Minibinder mutations against a MarR family transcriptional regulator

The target was a MarR family transcriptional regulator from Clostridia.

Target sequence: MEYKIQKLYDQVNQAIIRCRGVYSMWAKNNNVSYNRMLVLYTIREFGFCTQKQICDSYLLPRQTVNHVISEMKKDGILVVDPEKSTGKEKALVLTPEGERYSEKLLYSLSRMEERAAKRLGEDKIRRMTELFMEYDQILEEALEETDDEE

Starting binder sequence: MSELIKKLKEAAKELYETISELSKEEARKEARKVHQLYFEAKNEYGDDDDKETQKIIRFALRVLLYYLFFYSRQ

Computed backbone of the complex, before any changes:
């Protein structure tokens, strides 16, 4: 790998790590775990989620997601919806208390993101989205090319 | 290829191509339709060994993530 390309690659990775860290600090300031926030956000946008969807969407270990979901159930914010569930997959939805909790929390997140988005601008956000989706696919394919031989 | 997988491909492709022109509420509504199709496809064909089917399911998931992280906030 050429020196210039390696430095750019390192800078991208540093930015990704720092951006994730900013969201983790927001989570800490709002007394929520980062992974709980991901579950809440997914349900807010799609109406429900499954444990497998969360694992697949965020490439999280099954045990990690199971722990987060179990904790959210214990706290009374998450339940299984039998009407949306199948024999294979449990559909997870928010309780009424969970909906109120999630709405307040995600509004706070949206305000932080909106301030950043106004400074960055729609054109840069669109280009960044396209590049990261392409990069995500290429990186995942590169990972898959090496796993069969080990 | 099953009718469900064809529907998923078409819905995900349409969302991907039009999302920048949709209002926030329109985009959420369309994303929820794709999400429901994805859930059904994953439930029925998640273990299917047909490569094209798995590519379509994976594409739909990426479109949903594209919506979630970059468009739901606008």
């Amino acid at each position: 790998m050429e020196y210039k390309i390696q430095k750019l690659y390192d800078q991208v990775n540093q930015a990704i790590i720092r951006c994730r860290g900013v969201y983790s600090m927001w989570a800490k300031n709002n007394n929520v775990s980062y992974n709980r926030m991901l579950v809440l956000y997914t349900i807010r946008e799609f109406g429900f989620c499954t444990q497998k969807q969360i694992c697949d969407s965020y490439l999280l270990p099954r045990q990690t997601v199971n722990h987060v979901i179990s904790e959210m159930k214990k706290d009374g914010i998450l339940v299984v919806d039998p009407e949306k569930s199948t024999g294979k997959e449990k559909a997870l939805v928010l309780t009424p208390e969970g909906e109120r909790y999630s709405e307040k929390l995600l509004y706070s997140l949206s305000r932080m993101e909106e301030r950043a988005a106004k400074r960055l601008g729609e054109d840069k956000i669109r280009r960044m989205t396209e590049l990261f989706m392409e990069y995500d696919q290429i990186l995942e394919e590169a990972l898959e090319e090496t796993d069969d031989e080990e | 290829m099953s009718e469900l997988i064809k529907k998923l491909k078409e819905a995900a492709k349409e969302l991907y191509e039009t999302i920048s022109e949709l209002s926030k509420e329109e985009a959420r509504k369309e994303a929820r339709k794709v999400h429901q199709l994805y859930f059904e496809a994953k439930n029925e064909y998640g273990d299917d060994d047909d490569k094209e089917t798995q590519k379509i399911i994976r594409f739909a998931l990426r479109v949903l993530l594209y919506y979630l992280f970059f468009y739901s906030r606008q």

All structures and outcomes here came from computer predictions of the binding interface, not from measurements.

The first design, His35Tyr + Tyr38Phe + Phe39Asn + Phe70Trp, was strongly disfavored by the calculation. In the starting binder, His35 and Phe39 had both rested against the target's Phe48, and His35 had hydrogen-bonded to its Gln53. The mutant could not be placed reliably, and no single mutation could be blamed.

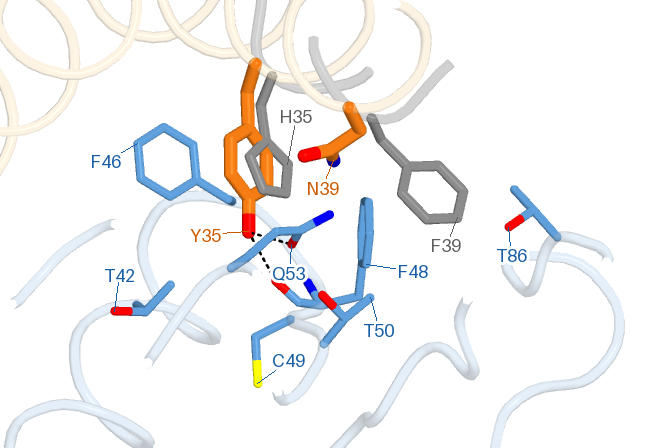
His35Tyr and Phe39Asn near target Phe46, Phe48 and Gln53, with old side chains gray, new ones orange and target residues blue. The close-ups each come from a single predicted structure, whose polar contacts are dashed; a bond that most other predictions lack is treated as absent in the text.

Asn43Gly left the prediction essentially unchanged. Asn43, in the binder's second helix, had hydrogen-bonded to Thr86 and Lys88 in a target loop, whereas glycine only grazed that loop. Those bonds apparently contributed little, and the starting binder remained the current lead.

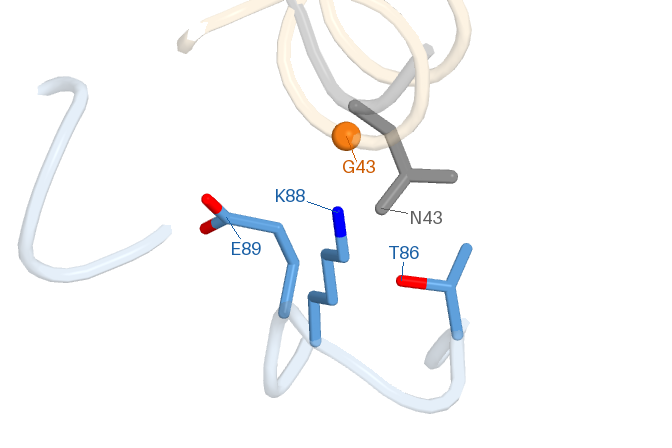
Asn43Gly beside target Thr86, Lys88 and Glu89.

The predicted effect of Arg28Glu was negative. Arginine had formed a salt bridge with the target's Glu45, while glutamate found no lasting partner. An acid was probably a poor neighbor for that carboxylate.

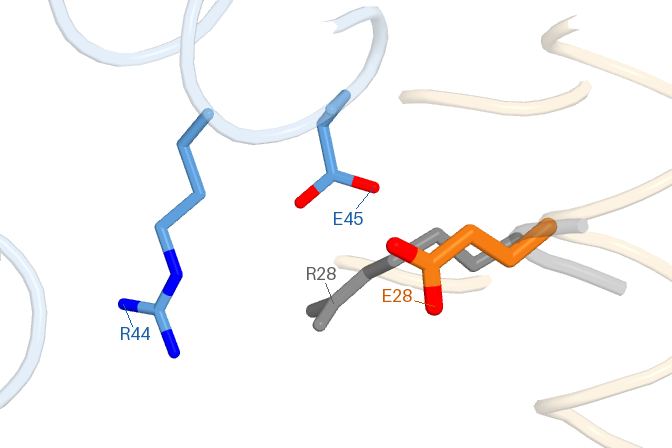
Arg28Glu with target Arg44 and Glu45.

Arg32Trp + Arg73Met was expected to be a weaker binder. Trp32 kept contact with the target's Glu45 and Phe46 but lost the hydrogen bond to its Arg44 backbone. Met73, near the binder's C-terminus, gave up a hydrogen bond to target Tyr41 and a salt bridge with Glu113. Either loss could have mattered.

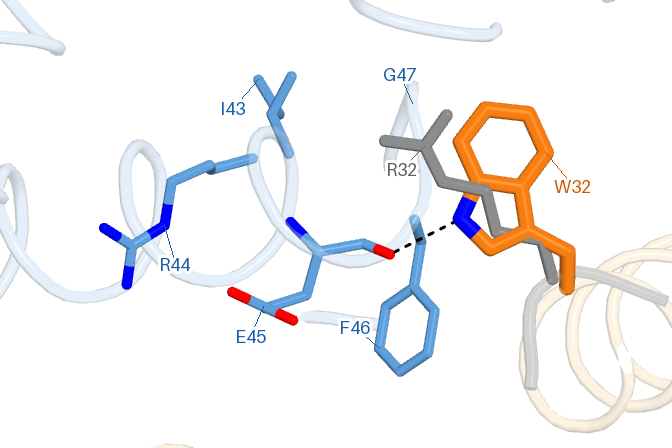
Arg32Trp next to target Arg44, Glu45 and Phe46.

His35Arg was inferior by the score. Histidine had fitted against the target's Phe46, Phe48 and Gln53, but arginine yielded no dependable model of the complex. A long, charged side chain may have been hard to accommodate beside those rings.

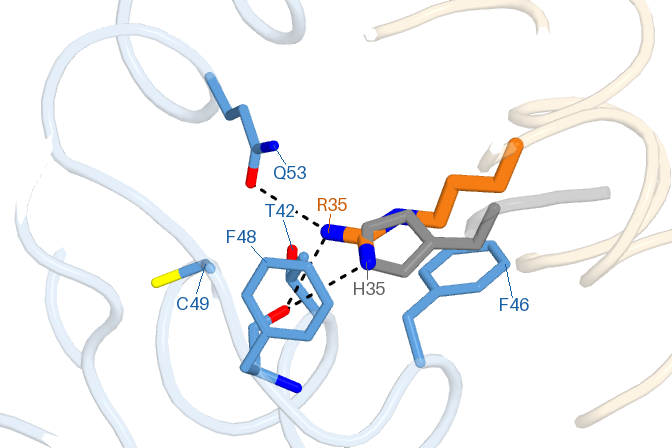
His35Arg among target Phe46, Phe48 and Gln53.

The calculation disfavored Phe69Lys. This third-helix phenylalanine had lain against the target's Tyr58, whereas lysine only brushed its Thr129. Trading a hydrophobic ring for a charge likely cost useful packing.

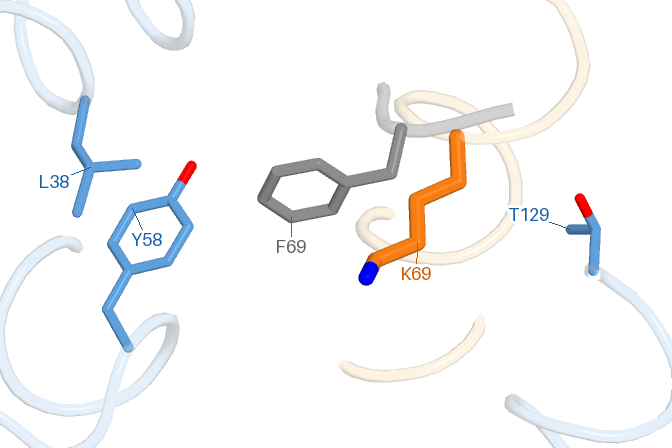
Phe69Lys with target Leu38, Tyr58 and Thr129.

Lys42Arg + Tyr66Ile was computed to be about neutral. Binder position 42 exchanged a salt bridge with the target's Asp56 for one with Glu89 and gained a hydrogen bond to Thr50. Ile66 kept target Met133 but let go of Thr129. Gains and losses may have canceled, and the current lead stood.

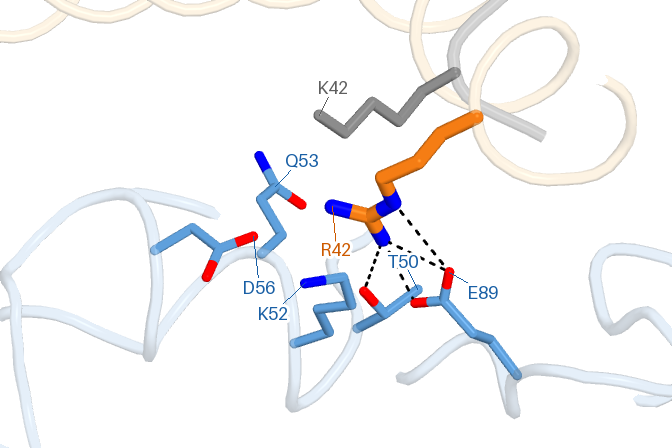
Lys42Arg near target Thr50, Lys52, Asp56 and Glu89.

Arg32Val + Leu64Ser + Tyr66Leu + Ser72His was expected to be a much weaker binder. The binder's Arg32 and Leu64 had both covered target Phe46, and its Ser72 had hydrogen-bonded to target Tyr41. Smaller side chains may have left Phe46 exposed, but the mutant's placement was too uncertain to tell.

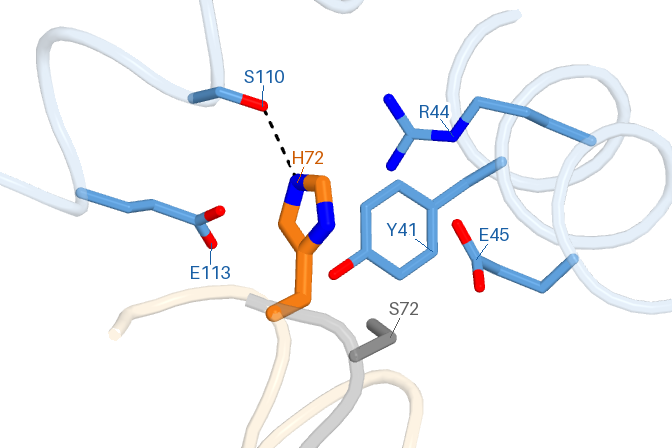
Ser72His beside target Tyr41, Glu45 and Glu113.

Asn43Arg had a negative predicted effect. Arginine still touched the target's Thr86 but made none of asparagine's hydrogen bonds. Since glycine had shed those bonds harmlessly, the likelier cause was added bulk or positive charge near target Lys88.

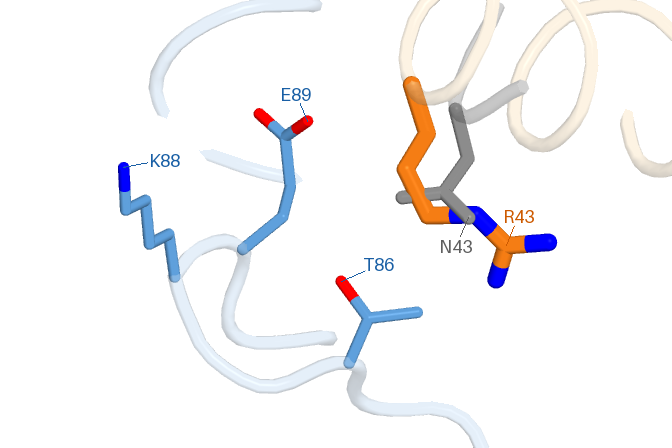
Asn43Arg with target Thr86, Lys88 and Glu89.

Ala31Val + Arg32His + Leu61Thr + Tyr66Lys was far inferior by the score. It replaced the arginine that bonded to the backbone of target Arg44 and Glu45, along with side chains resting on target Asp56 and Met133. No trustworthy arrangement emerged, so the cause stayed unresolved.

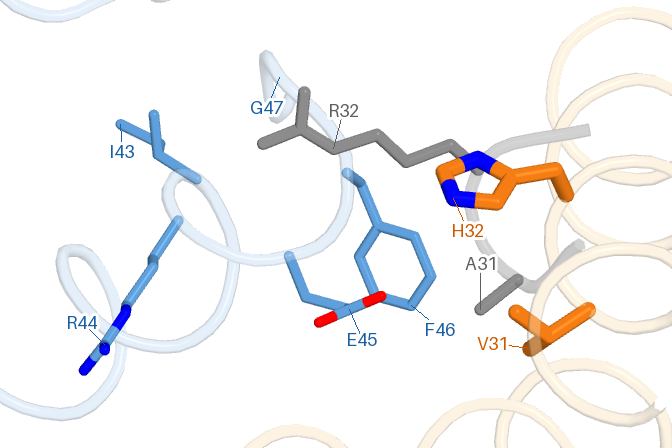
Arg32His and Ala31Val near target Arg44, Glu45 and Phe46.

Arg62Ser was computed to be unfavorable. From the binder's third helix, Arg62 had formed salt bridges with the target's Asp136 and Glu140. Serine, short and neutral, only skimmed target Met133, and binder Arg73 also lost its bridge to Glu113. The acidic patch appeared to need a long, basic partner.

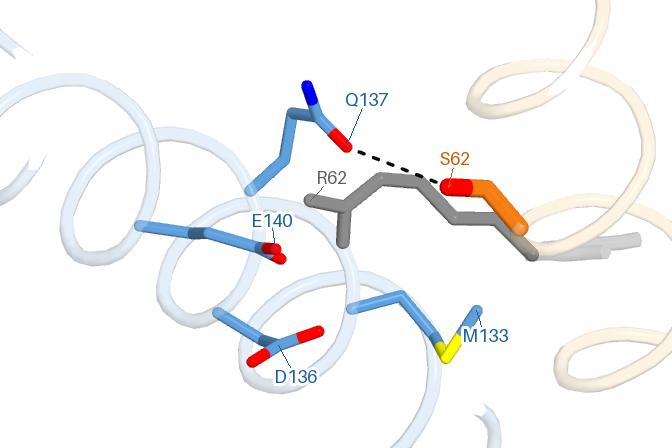
Arg62Ser facing target Met133, Asp136, Gln137 and Glu140.

Arg58Asp + Tyr67Ile was disfavored by the calculation. Asp58 lost the salt bridge to target Glu144 and sat near the like-charged Glu140. Ile67 kept neither the tyrosine's hydrogen bond to target Glu45 nor its packing against Phe46. The design did not separate these costs.

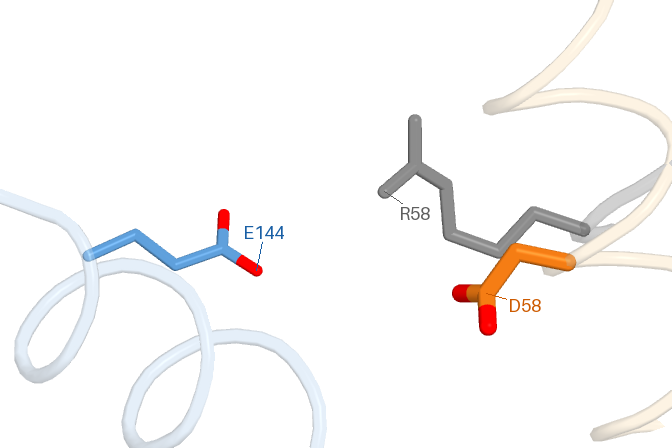
Arg58Asp with target Glu144.

For Arg32Ser + Gln36Asn + Tyr67Arg + Arg73Gln, the predicted effect was negative. Ser32 lost steady contact, Arg67 left the target's Glu45 and Phe46 for Glu130, and Gln73 could not form a salt bridge with target Glu113. Asn36, like glutamine, hardly reached target Phe48. The looser hold around Glu45 and Phe46 was a plausible cause.

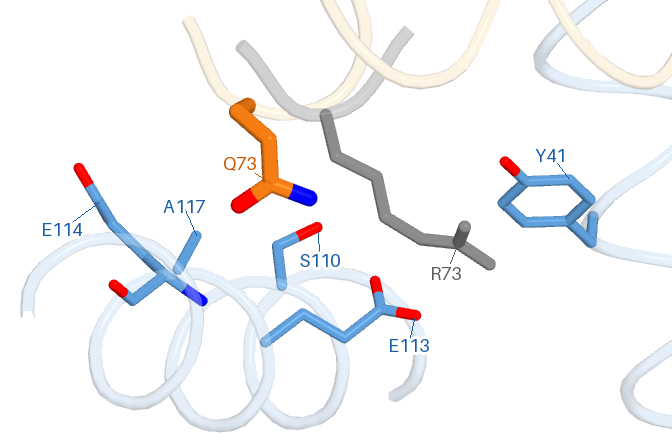
Arg73Gln near target Tyr41 and Glu113.

Val34Ile + His35Gln was favored by the calculation and became the current lead. Gln35 preserved histidine's contacts with target Phe46, Phe48 and Gln53, and its flexible amide added a hydrogen bond to the Phe48 backbone. Binder residue 34 had no steady target contact before or after, making Gln35 the likelier contributor, though it was never tested alone.

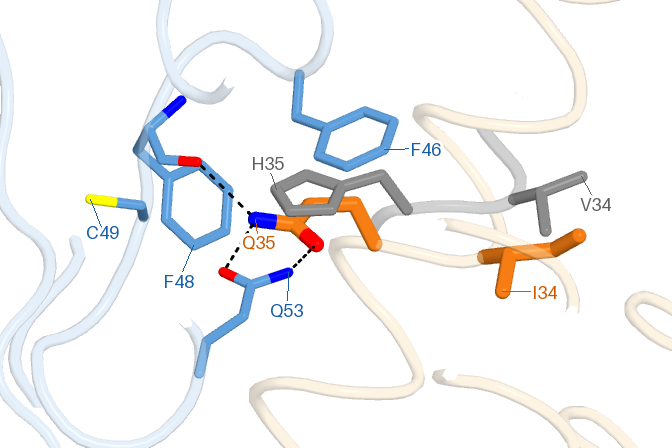
His35Gln and Val34Ile with target Phe46, Phe48 and Gln53.

Ile19Val + Arg28Ser + Arg58Glu + Leu68Met was computed to be highly unfavorable. The binder lost its salt bridges to target Glu45 and Glu144, and Val19 lost a faint contact with Met133. Leu68 had nestled against target Tyr41, Glu45 and Phe46, while methionine only grazed Glu45. That lost packing may have added to the electrostatic changes.

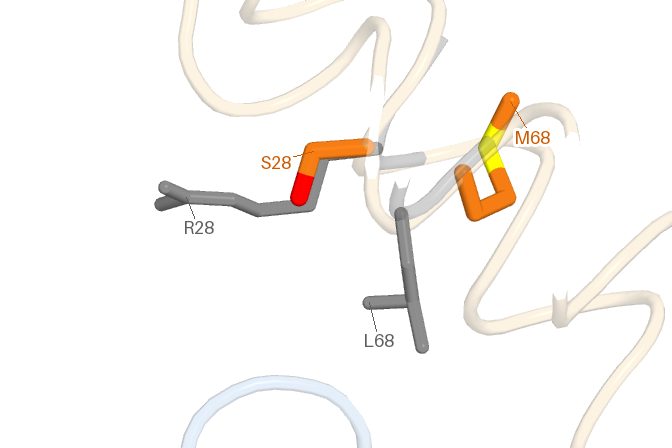
Leu68Met and Arg28Ser, with the old binder overlaid on the new pose and no target residue close enough to draw.

Gln36Glu was expected to be a stronger binder and took over as the current lead. Glutamine had scarcely touched the target's Phe48, but glutamate packed against it and formed a salt bridge with target Lys84. With little change in size, the new charge was the probable source of the gain.

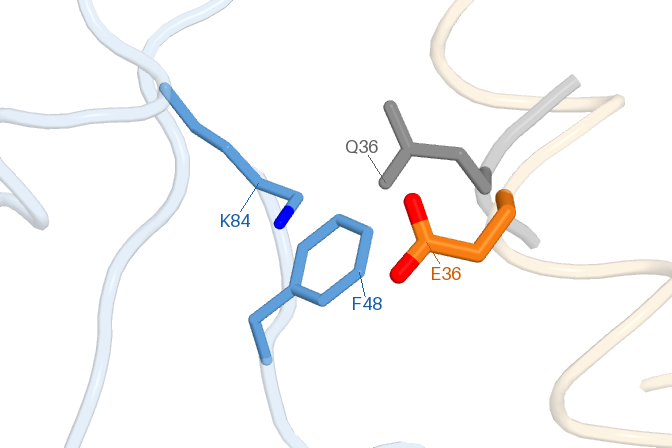
Gln36Glu beside target Phe48 and Lys84.

The predicted effect of Asp47Tyr + Leu65Tyr was strongly negative. Tyr47, in a binder loop, lost aspartate's salt bridge with target Lys88, and the bulkier Tyr65 lay against target Tyr58 rather than Ser57. Binder Asn43 also rearranged its hydrogen bonds. Lost charge pairing, crowding or both could have been responsible.

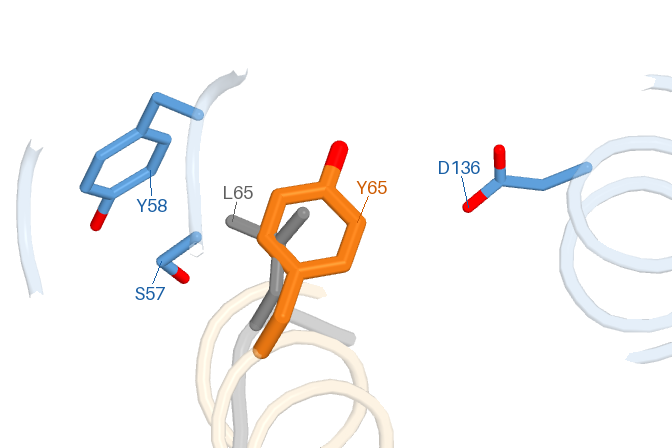
Leu65Tyr with target Ser57, Tyr58 and Asp136.

Ser20Pro + Lys42Glu + Tyr66Leu + Phe70Tyr was superior by the score and became the current lead. Glu42 turned a like-charge encounter with target Lys52 into a salt bridge, although it now sat near the acidic Asp56. Tyr70 packed against target Thr129 and Met133, where phenylalanine had only brushed Thr129. Leu66 stayed on Met133, and Pro20 made no lasting contact. The gain came despite binder Arg28 losing its bridge to Glu45, and could not be assigned to one mutation.

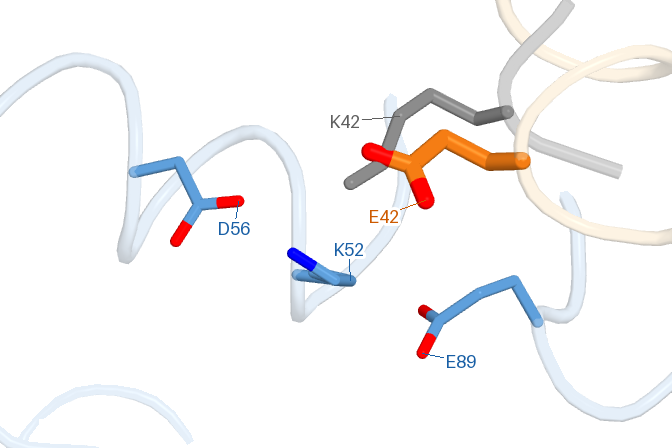
Lys42Glu near target Lys52, Asp56 and Glu89.

Arg58Glu made no appreciable difference to the score and was not kept. The salt bridge with target Glu144 disappeared and nothing replaced it. That bridge seemed dispensable, hinting that the accompanying mutations had hurt the earlier designs with an acid at binder position 58.

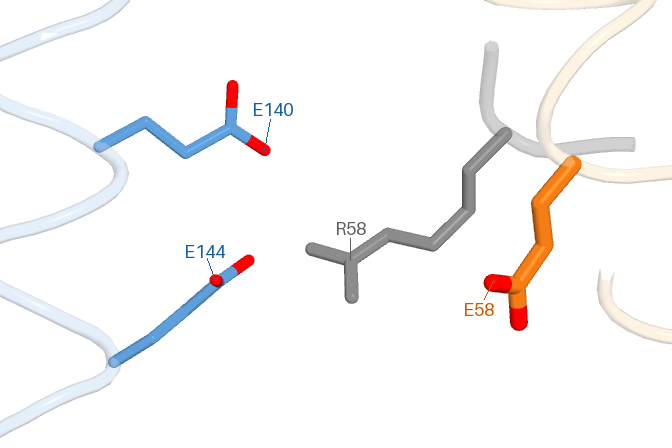
Arg58Glu with target Glu140 and Glu144.

The best design overall carried Ser20Pro + Val34Ile + His35Gln + Gln36Glu + Lys42Glu + Tyr66Leu + Phe70Tyr. It was expected to be a much stronger binder than the starting sequence, and its interface was modeled with confidence.

Final binder sequence: MSELIKKLKEAAKELYETIPELSKEEARKEARKIQELYFEAENEYGDDDDKETQKIIRFALRVLLLYLFYYSRQ

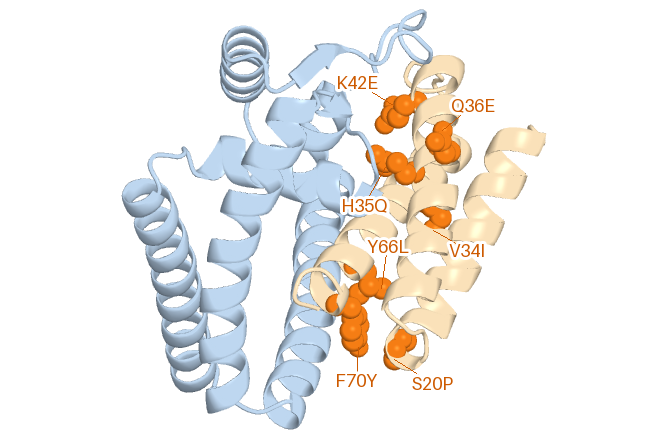
The final complex, with the target pale blue, the binder pale orange and side chains that differ from the start as orange spheres.

Overall, the predictions favored a binder that covered the target's Phe46 and Phe48 while hydrogen-bonding to the backbone around them. Binder Arg32 and the neutral amide of Gln35 did both, with packing from Phe39, Leu64, Tyr67 and Leu68, although most of these were changed only in combination. Near target Thr129 and Met133, the best design used the hydrophobic or aromatic side chains of Leu66, Phe69 and Tyr70.

The calculation also favored locally matched charges: an acid at binder position 36 for target Lys84, and arginine at 62 for target Asp136 and Glu140. Less direct evidence supported binder Glu42 for target Lys52, Asp47 for Lys88 and Arg73 for Glu113. Binder position 43 tolerated glycine and position 58 tolerated glutamate. The predictions argued against glutamate at binder position 28, arginine at 35 or 43, serine at 62 and lysine at 69, and against replacing several residues around target Phe46 at once.